Client: The target is an ArsR family transcriptional regulator from an unclassified Halobaculum, with this sequence: MNGGQSHTTPASESEPTPESSNEAESRKPAVTDESPDWDLIGAVAASEHRAAVLERLAESPATPSTIAEATGLDLSHVSGTLGDLRERGAVTLLVPEERRKGRLYDATDAGELVADRVADVGGV

The starting nanobody, numbered sequentially along its chain, is: QVQLVESGGGLVRTGGSLRLSCAASGSISGKKTFKWYRQAPGLQREWIATIAPKNTIFYASSVEGRFTGSRENEETVYLYLNNLEPEDTAVYYCEVYIRRSGQSYWGQGTQVTVSS

Modelled complex:
Amino acid sequence: MNGGQSHTTPASESEPTPESSNEAESRKPAVTDESPDWDLIGAVAASEHRAAVLERLAESPATPSTIAEATGLDLSHVSGTLGDLRERGAVTLLVPEERRKGRLYDATDAGELVADRVADVGGV
Amino acid sequence: QVQLVESGGGLVRTGGSLRLSCAASGSISGKKTFKWYRQAPGLQREWIATIAPKNTIFYASSVEGRFTGSRENEETVYLYLNNLEPEDTAVYYCEVYIRRSGQSYWGQGTQVTVSS
């Protein structure tokens, strides 16, 4: 179970079950559970660029130029897509913000889960 | 709980070398990215290197060419400090970012002192 839970999704996996030992987290998870971030899933599924960039980062951290090479997208589209995905919480920057060359990105846990979900549904 | 231990610091003469190590314990699963920082007295903590999975390593310009990071395994990284100067004197810290939880953990630091 990945640790990056979506904090913004009250539509969490509705556990109609007995939240009998609720708080499903302190000792936790596994059984359960973490609700899907349906807003993020929707945003990624609706965009081939977002899906492609996120899928590549789910494999391993990468720079915009490495992502562009792997996905076939233009560098400017990759950079814009990374900014959008970062704002949505799907990717993170692993070097200081002020660095201009070699900006190394990674998927967050939420981003990886979304990438898996979009791939399972048949994606874009 | 995750614990991070830096080691390998010490006193060394100008031009000397040291190897720092950073080891994460607590059996946390998932991909880890290690970062090295240093802090001299009275200054802000300075990022100096990121060591990400698949041996992806980036350096601050202030140390590029003199310091080399490496990753031994998922729990342990090294930082080789070469051609040390008095200005490199600082407490060196390791941070581990754990992708699965989104959490970062910090060690207590190891002192490096470079004498003339």

Consultant: Every structure I describe, and every gain, loss or lack of change in binding, is a computational estimate rather than a measurement.

Client: Tell me what A52M, in the binder's CDR2, does to predicted affinity for the target.

Consultant: It lowers it sharply. A52 rests against the target's P61, and with methionine there, no reliable bound arrangement emerges. I infer that the space suits a methyl group and cannot take a long side chain.

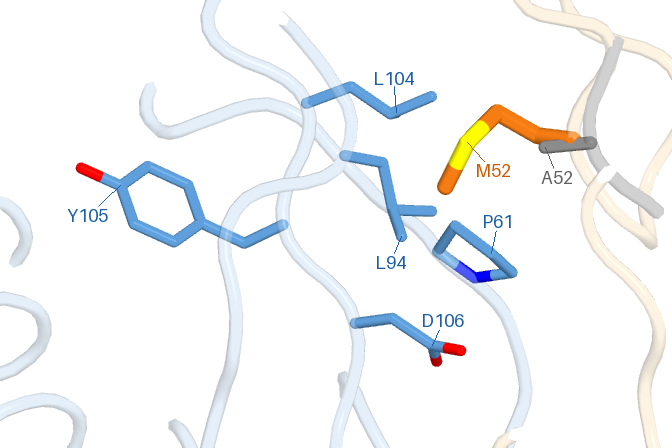
A52M on the earlier design's pose near target P61, L94, L104, Y105 and D106, with the old side chain gray, the new one orange and target residues blue. Each close-up shows one of several predicted models, with close polar atoms joined by dashes; only those that persist from model to model count as bonds in the text.

Client: For the K54G variant, also in CDR2, which way does predicted binding go?

Consultant: Neither way, to speak of. K54 lies against the target's S60, whereas glycine makes no lasting contact. The binder shifts, its P53 leaving target P61 as its T50 settles against target L94. The lysine seems dispensable, but the starting design remains the running best.

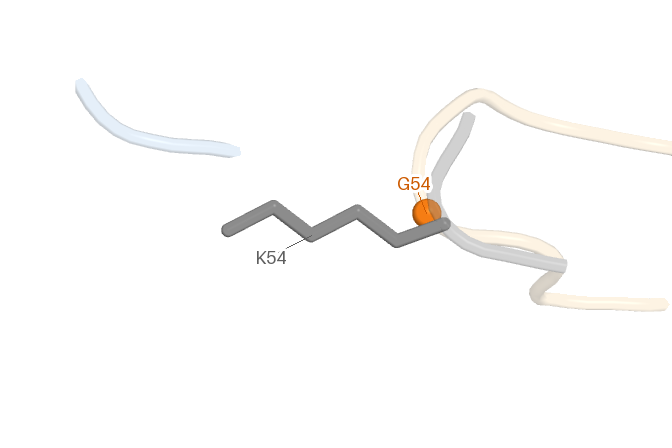
K54G, with the old binder laid onto the new pose and no target residue close enough to draw.

Client: Is predicted binding impaired by S101F in CDR3?

Consultant: Yes, it is impaired. S101 has no stable contact with the target, yet phenylalanine leaves the complex without a dependable pose. The contacts don't explain why.

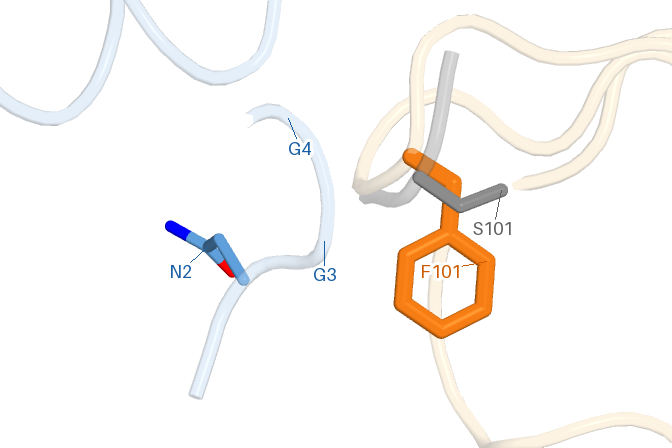
S101F on the earlier design's pose, with target N2, G3 and G4.

Client: If the running best acquires T33I in CDR1, which direction would binding move?

Consultant: Probably nowhere; the prediction stays flat. Both side chains branch at the beta carbon and sit against the target's L94, so the threonine hydroxyl appears unnecessary. As the pose adjusts, binder R99 gains a salt bridge to target D109 but loses backbone hydrogen bonds to L57 and A58, among other exchanges. T33 stays.

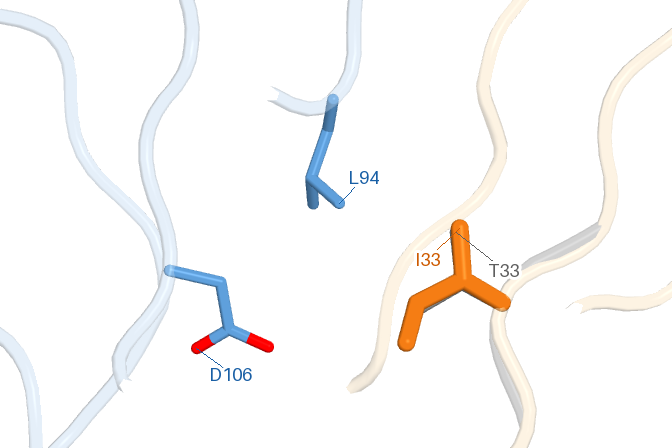
T33I beside target L94 and D106, with the old binder laid onto the new pose.

Client: After G102M in the binder's CDR3, does it bind more or less avidly?

Consultant: Much more avidly, the predictions say, and this becomes the running best. Neither glycine nor methionine holds a steady target contact, but the binder repositions. Its K31 and R99 gain salt bridges to target E112 and D109, respectively, and its K54 gains a hydrogen bond to the E59 backbone. Binder P53 loses its packing with P61, and R99 its bonds to L57 and A58.

Methionine may restrain the loop in a way that favors charge pairing. T33I brings most of these changes without benefit, however, so they are at best a partial explanation.

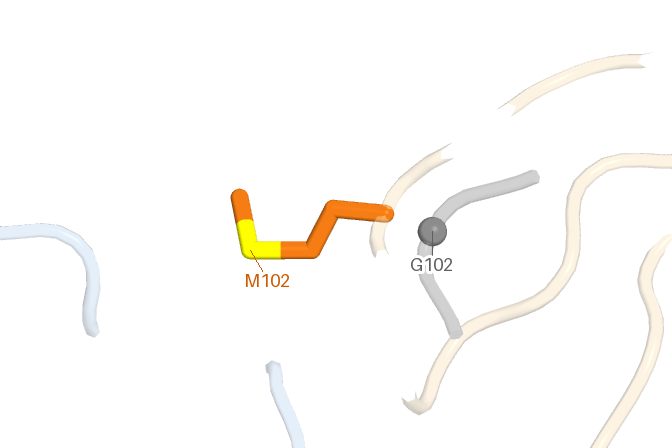
G102M, with no target residue close enough to draw.

Client: What does E95L, in the binder's CDR3, do to predicted affinity?

Consultant: It lowers it. The pose moves, although neither side chain consistently touches the target. The glutamate might support the binder's own structure, but the contacts offer no explanation.

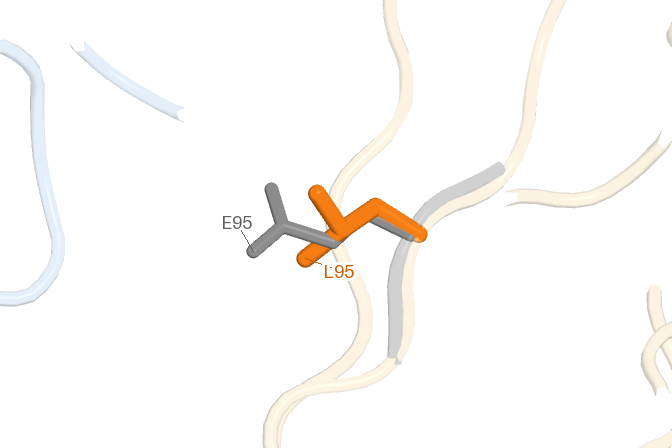
E95L, with the old binder laid onto the new pose and no target residue within drawing range.

Client: For the binder's R99K variant, in CDR3, what is the direction of any predicted change?

Consultant: Steeply downward. Arginine forms salt bridges with target D106, D109 and E112, and hydrogen-bonds to the A107 backbone. Lysine keeps all of these except D109. In the shifted pose, binder K31 also loses E112, while M102 meets target T108. Positive charge alone seems insufficient: arginine's broad guanidinium group can probably serve more partners at once than lysine's single amino group.

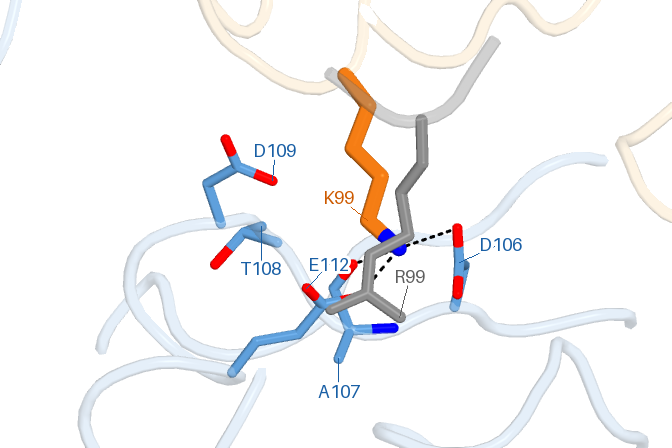
R99K among target D106, A107, T108, D109 and E112.

Client: Is predicted binding impaired by A52I?

Consultant: Yes, severely. Alanine's fit against target P61 gives way to a complex with no trustworthy pose. Flexible methionine and branched isoleucine both fare badly, which points to size as the problem.

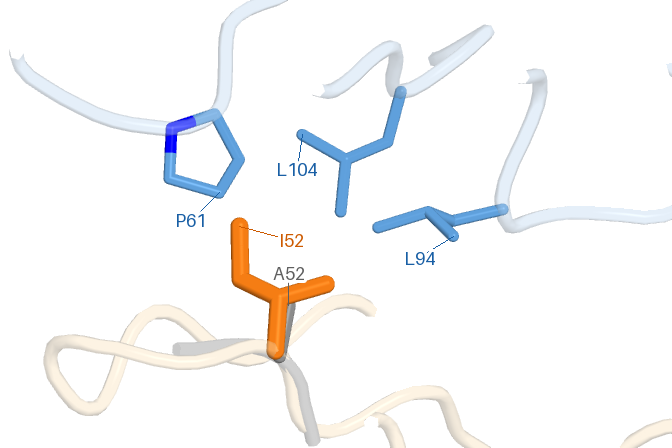
A52I on the earlier design's pose, near target P61, L94 and L104.

Client: Suppose the running best acquires T33G. Where would binding move?

Consultant: Far downward, in the prediction. Glycine removes the side chain that meets target L94, and no convincing pose remains. Since isoleucine is tolerated, the loss probably reflects missing packing or a looser backbone more than the missing hydroxyl.

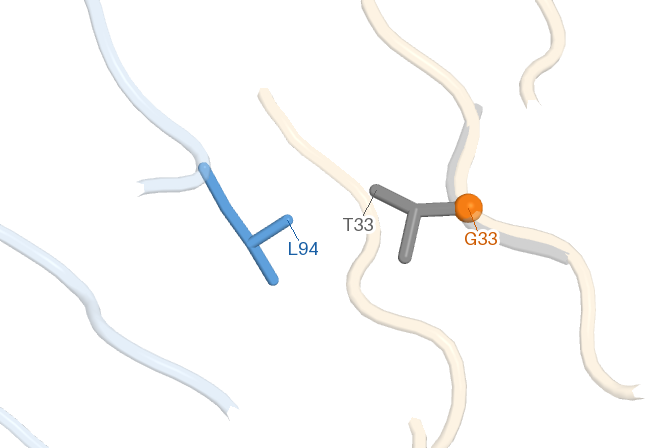
T33G on the earlier design's pose, beside target L94.

Client: After T56V in CDR2, does the binder hold the target more or less avidly?

Consultant: More avidly, according to the prediction, so this is the new running best, with G102M retained. Both residues nestle against target P61 and L104. Valine keeps threonine's shape but replaces its hydroxyl with a methyl, which plausibly suits those two nonpolar neighbors better.

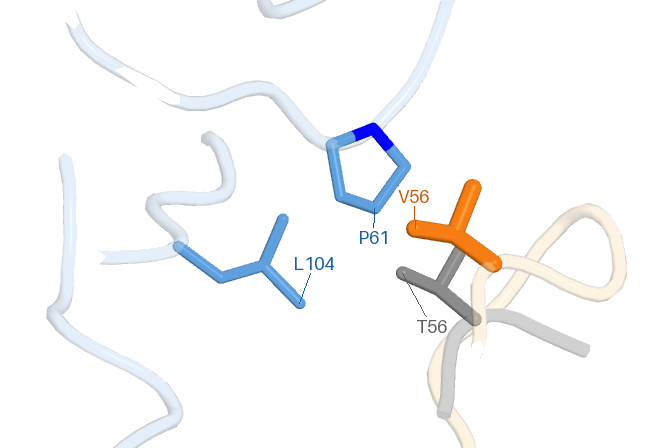
T56V beside target P61 and L104.

Client: Tell me what the binder's R99I mutation does to predicted affinity.

Consultant: It lowers it greatly. Isoleucine touches target D106 and T108, but arginine's three salt bridges and its hydrogen bond to A107 are gone. The binder shifts, so that its K31 takes over D106 and A107 and its P53 meets P61. That evidently cannot make up for putting a hydrocarbon against an acidic patch.

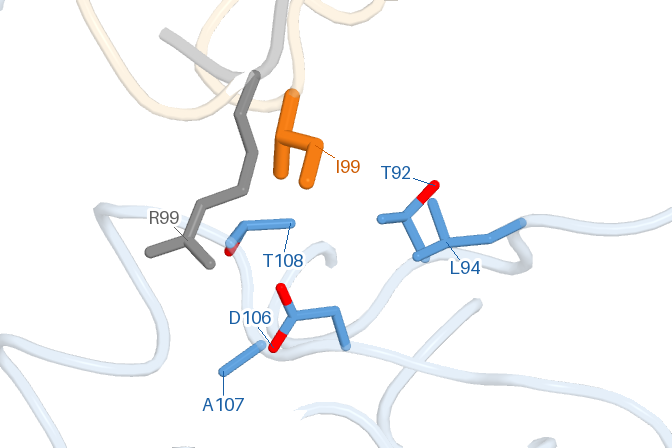
R99I near target T92, L94, D106, A107 and T108, with the old binder laid onto the new pose.

Client: For the P53G variant in CDR2, which way does predicted binding go?

Consultant: Downward, by a lot. P53 only grazes target P61 and D106, and glycine has no steady contact. Its neighbors suffer as the pose moves: binder K54 leaves S60 and V56 leaves P61, although M102 picks up target T108. Proline's rigidity probably holds CDR2 in shape.

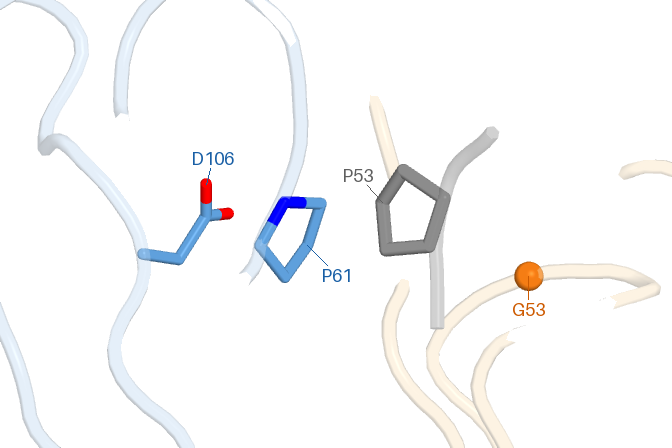
P53G near target P61 and D106.

Client: Is predicted binding impaired by Y59R in CDR2?

Consultant: Yes, impaired. Tyrosine and arginine each just brush the target's own R99, so the contacts don't account for it. Bringing two positive charges near each other, or losing the aromatic ring, could be responsible.

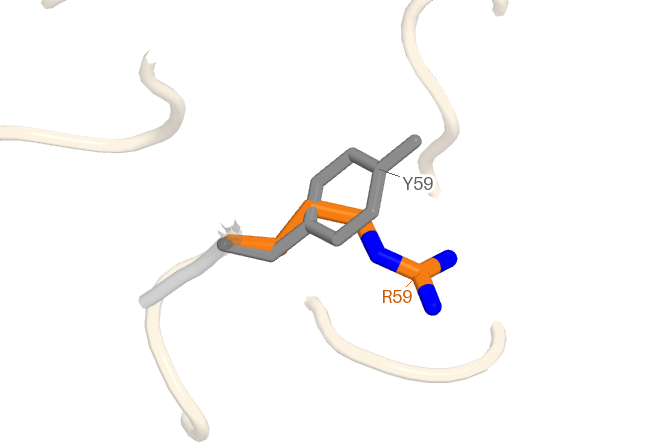
Y59R, with no target residue near enough to be shown.

Client: If the running best takes on T33R, which direction would binding move?

Consultant: Sharply downward, the prediction suggests. Threonine sits against target L94, while the arginine variant finds no credible pose. A long, charged side chain seems ill-suited to that leucine. Taken with glycine and isoleucine, this suggests a need for a moderately sized, uncharged side chain.

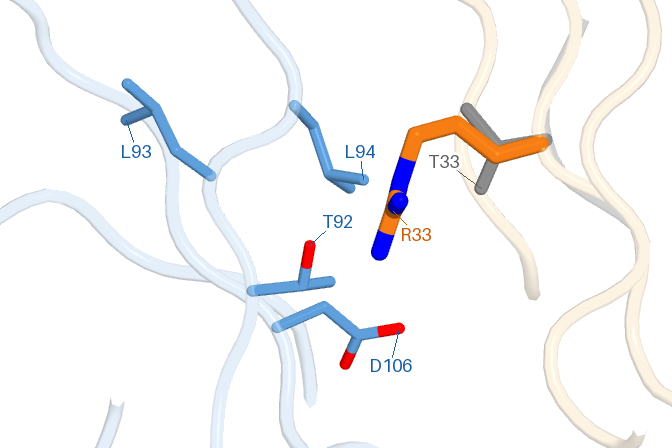
T33R on the earlier design's pose, with target T92, L93, L94 and D106.

Client: After Y59D, does the binder bind more or less avidly?

Consultant: Much less avidly, as modelled. Aspartate loses even the faint contact with target R99, and the pose shifts. Since both charges do harm here, simple repulsion cannot be the whole story. The tyrosine ring may instead support this stretch of the binder.

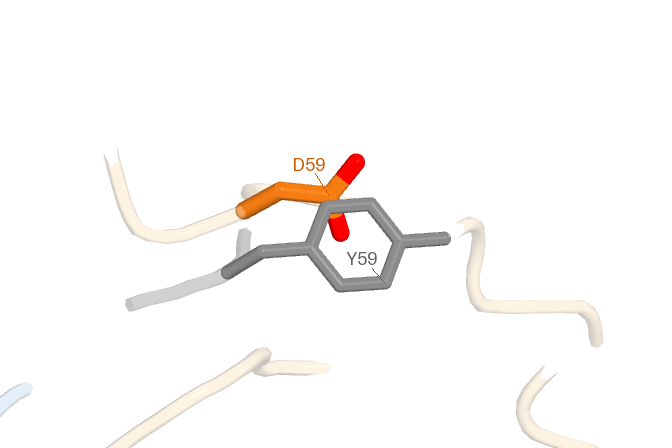
Y59D, with no target residue close enough to draw.

Client: What does F58V, in CDR2, do to predicted affinity?

Consultant: It raises it, and this becomes the running best. Phenylalanine touches the target's T63, G102 and L104, while valine keeps only L104. The contacts alone don't explain the gain, but a smaller side chain may fit more comfortably while preserving the hydrophobic contact.

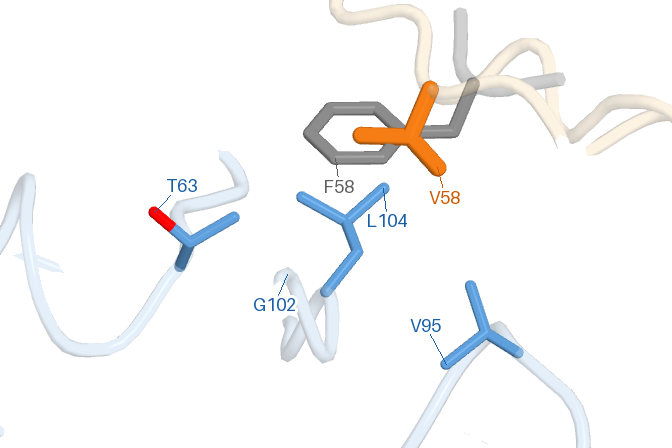
F58V near target T63, V95, G102 and L104.

Client: Which design is best overall?

Consultant: That one, which carries G102M, T56V and F58V. It is predicted to bind far better than the start, with a confidently modelled interface. Its sequence is: QVQLVESGGGLVRTGGSLRLSCAASGSISGKKTFKWYRQAPGLQREWIATIAPKNVIVYASSVEGRFTGSRENEETVYLYLNNLEPEDTAVYYCEVYIRRSMQSYWGQGTQVTVSS

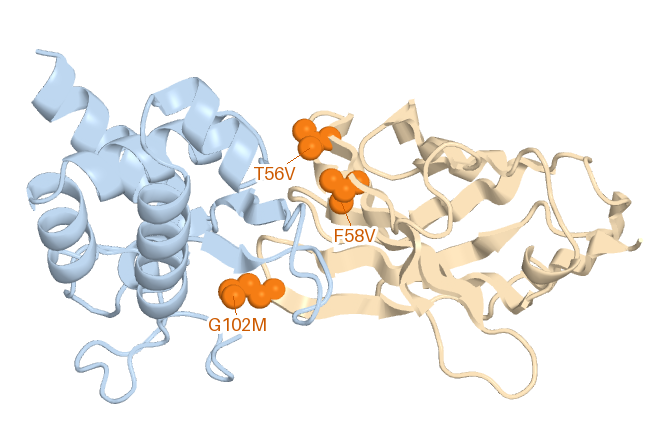
The final complex, with the target pale blue, the binder pale orange and the side chains that differ from the start as orange spheres.

Client: So what does this target want from a binder?

Consultant: The predictions favor arginine at binder position 99, bridging the target's acidic D106, D109 and E112, with binder K31 also pairing with E112. Across the target's nonpolar P61, L94 and L104, they favor a close fit: alanine at binder position 52, valines at 56 and 58, and threonine or isoleucine at 33. Binder K35, T50 and Y97 also meet L94, and W47 lies against the target's V95, P96 and R99, though none of those four binder residues is varied here.

The predictions also favor binder M102, P53, Y59, E95 and S101, whose side chains may act indirectly, while K54 looks optional. They argue against bulk at 52, glycine at 33 or 53, arginine at 33, either charge at 59, and replacing the binder's R99, even with lysine.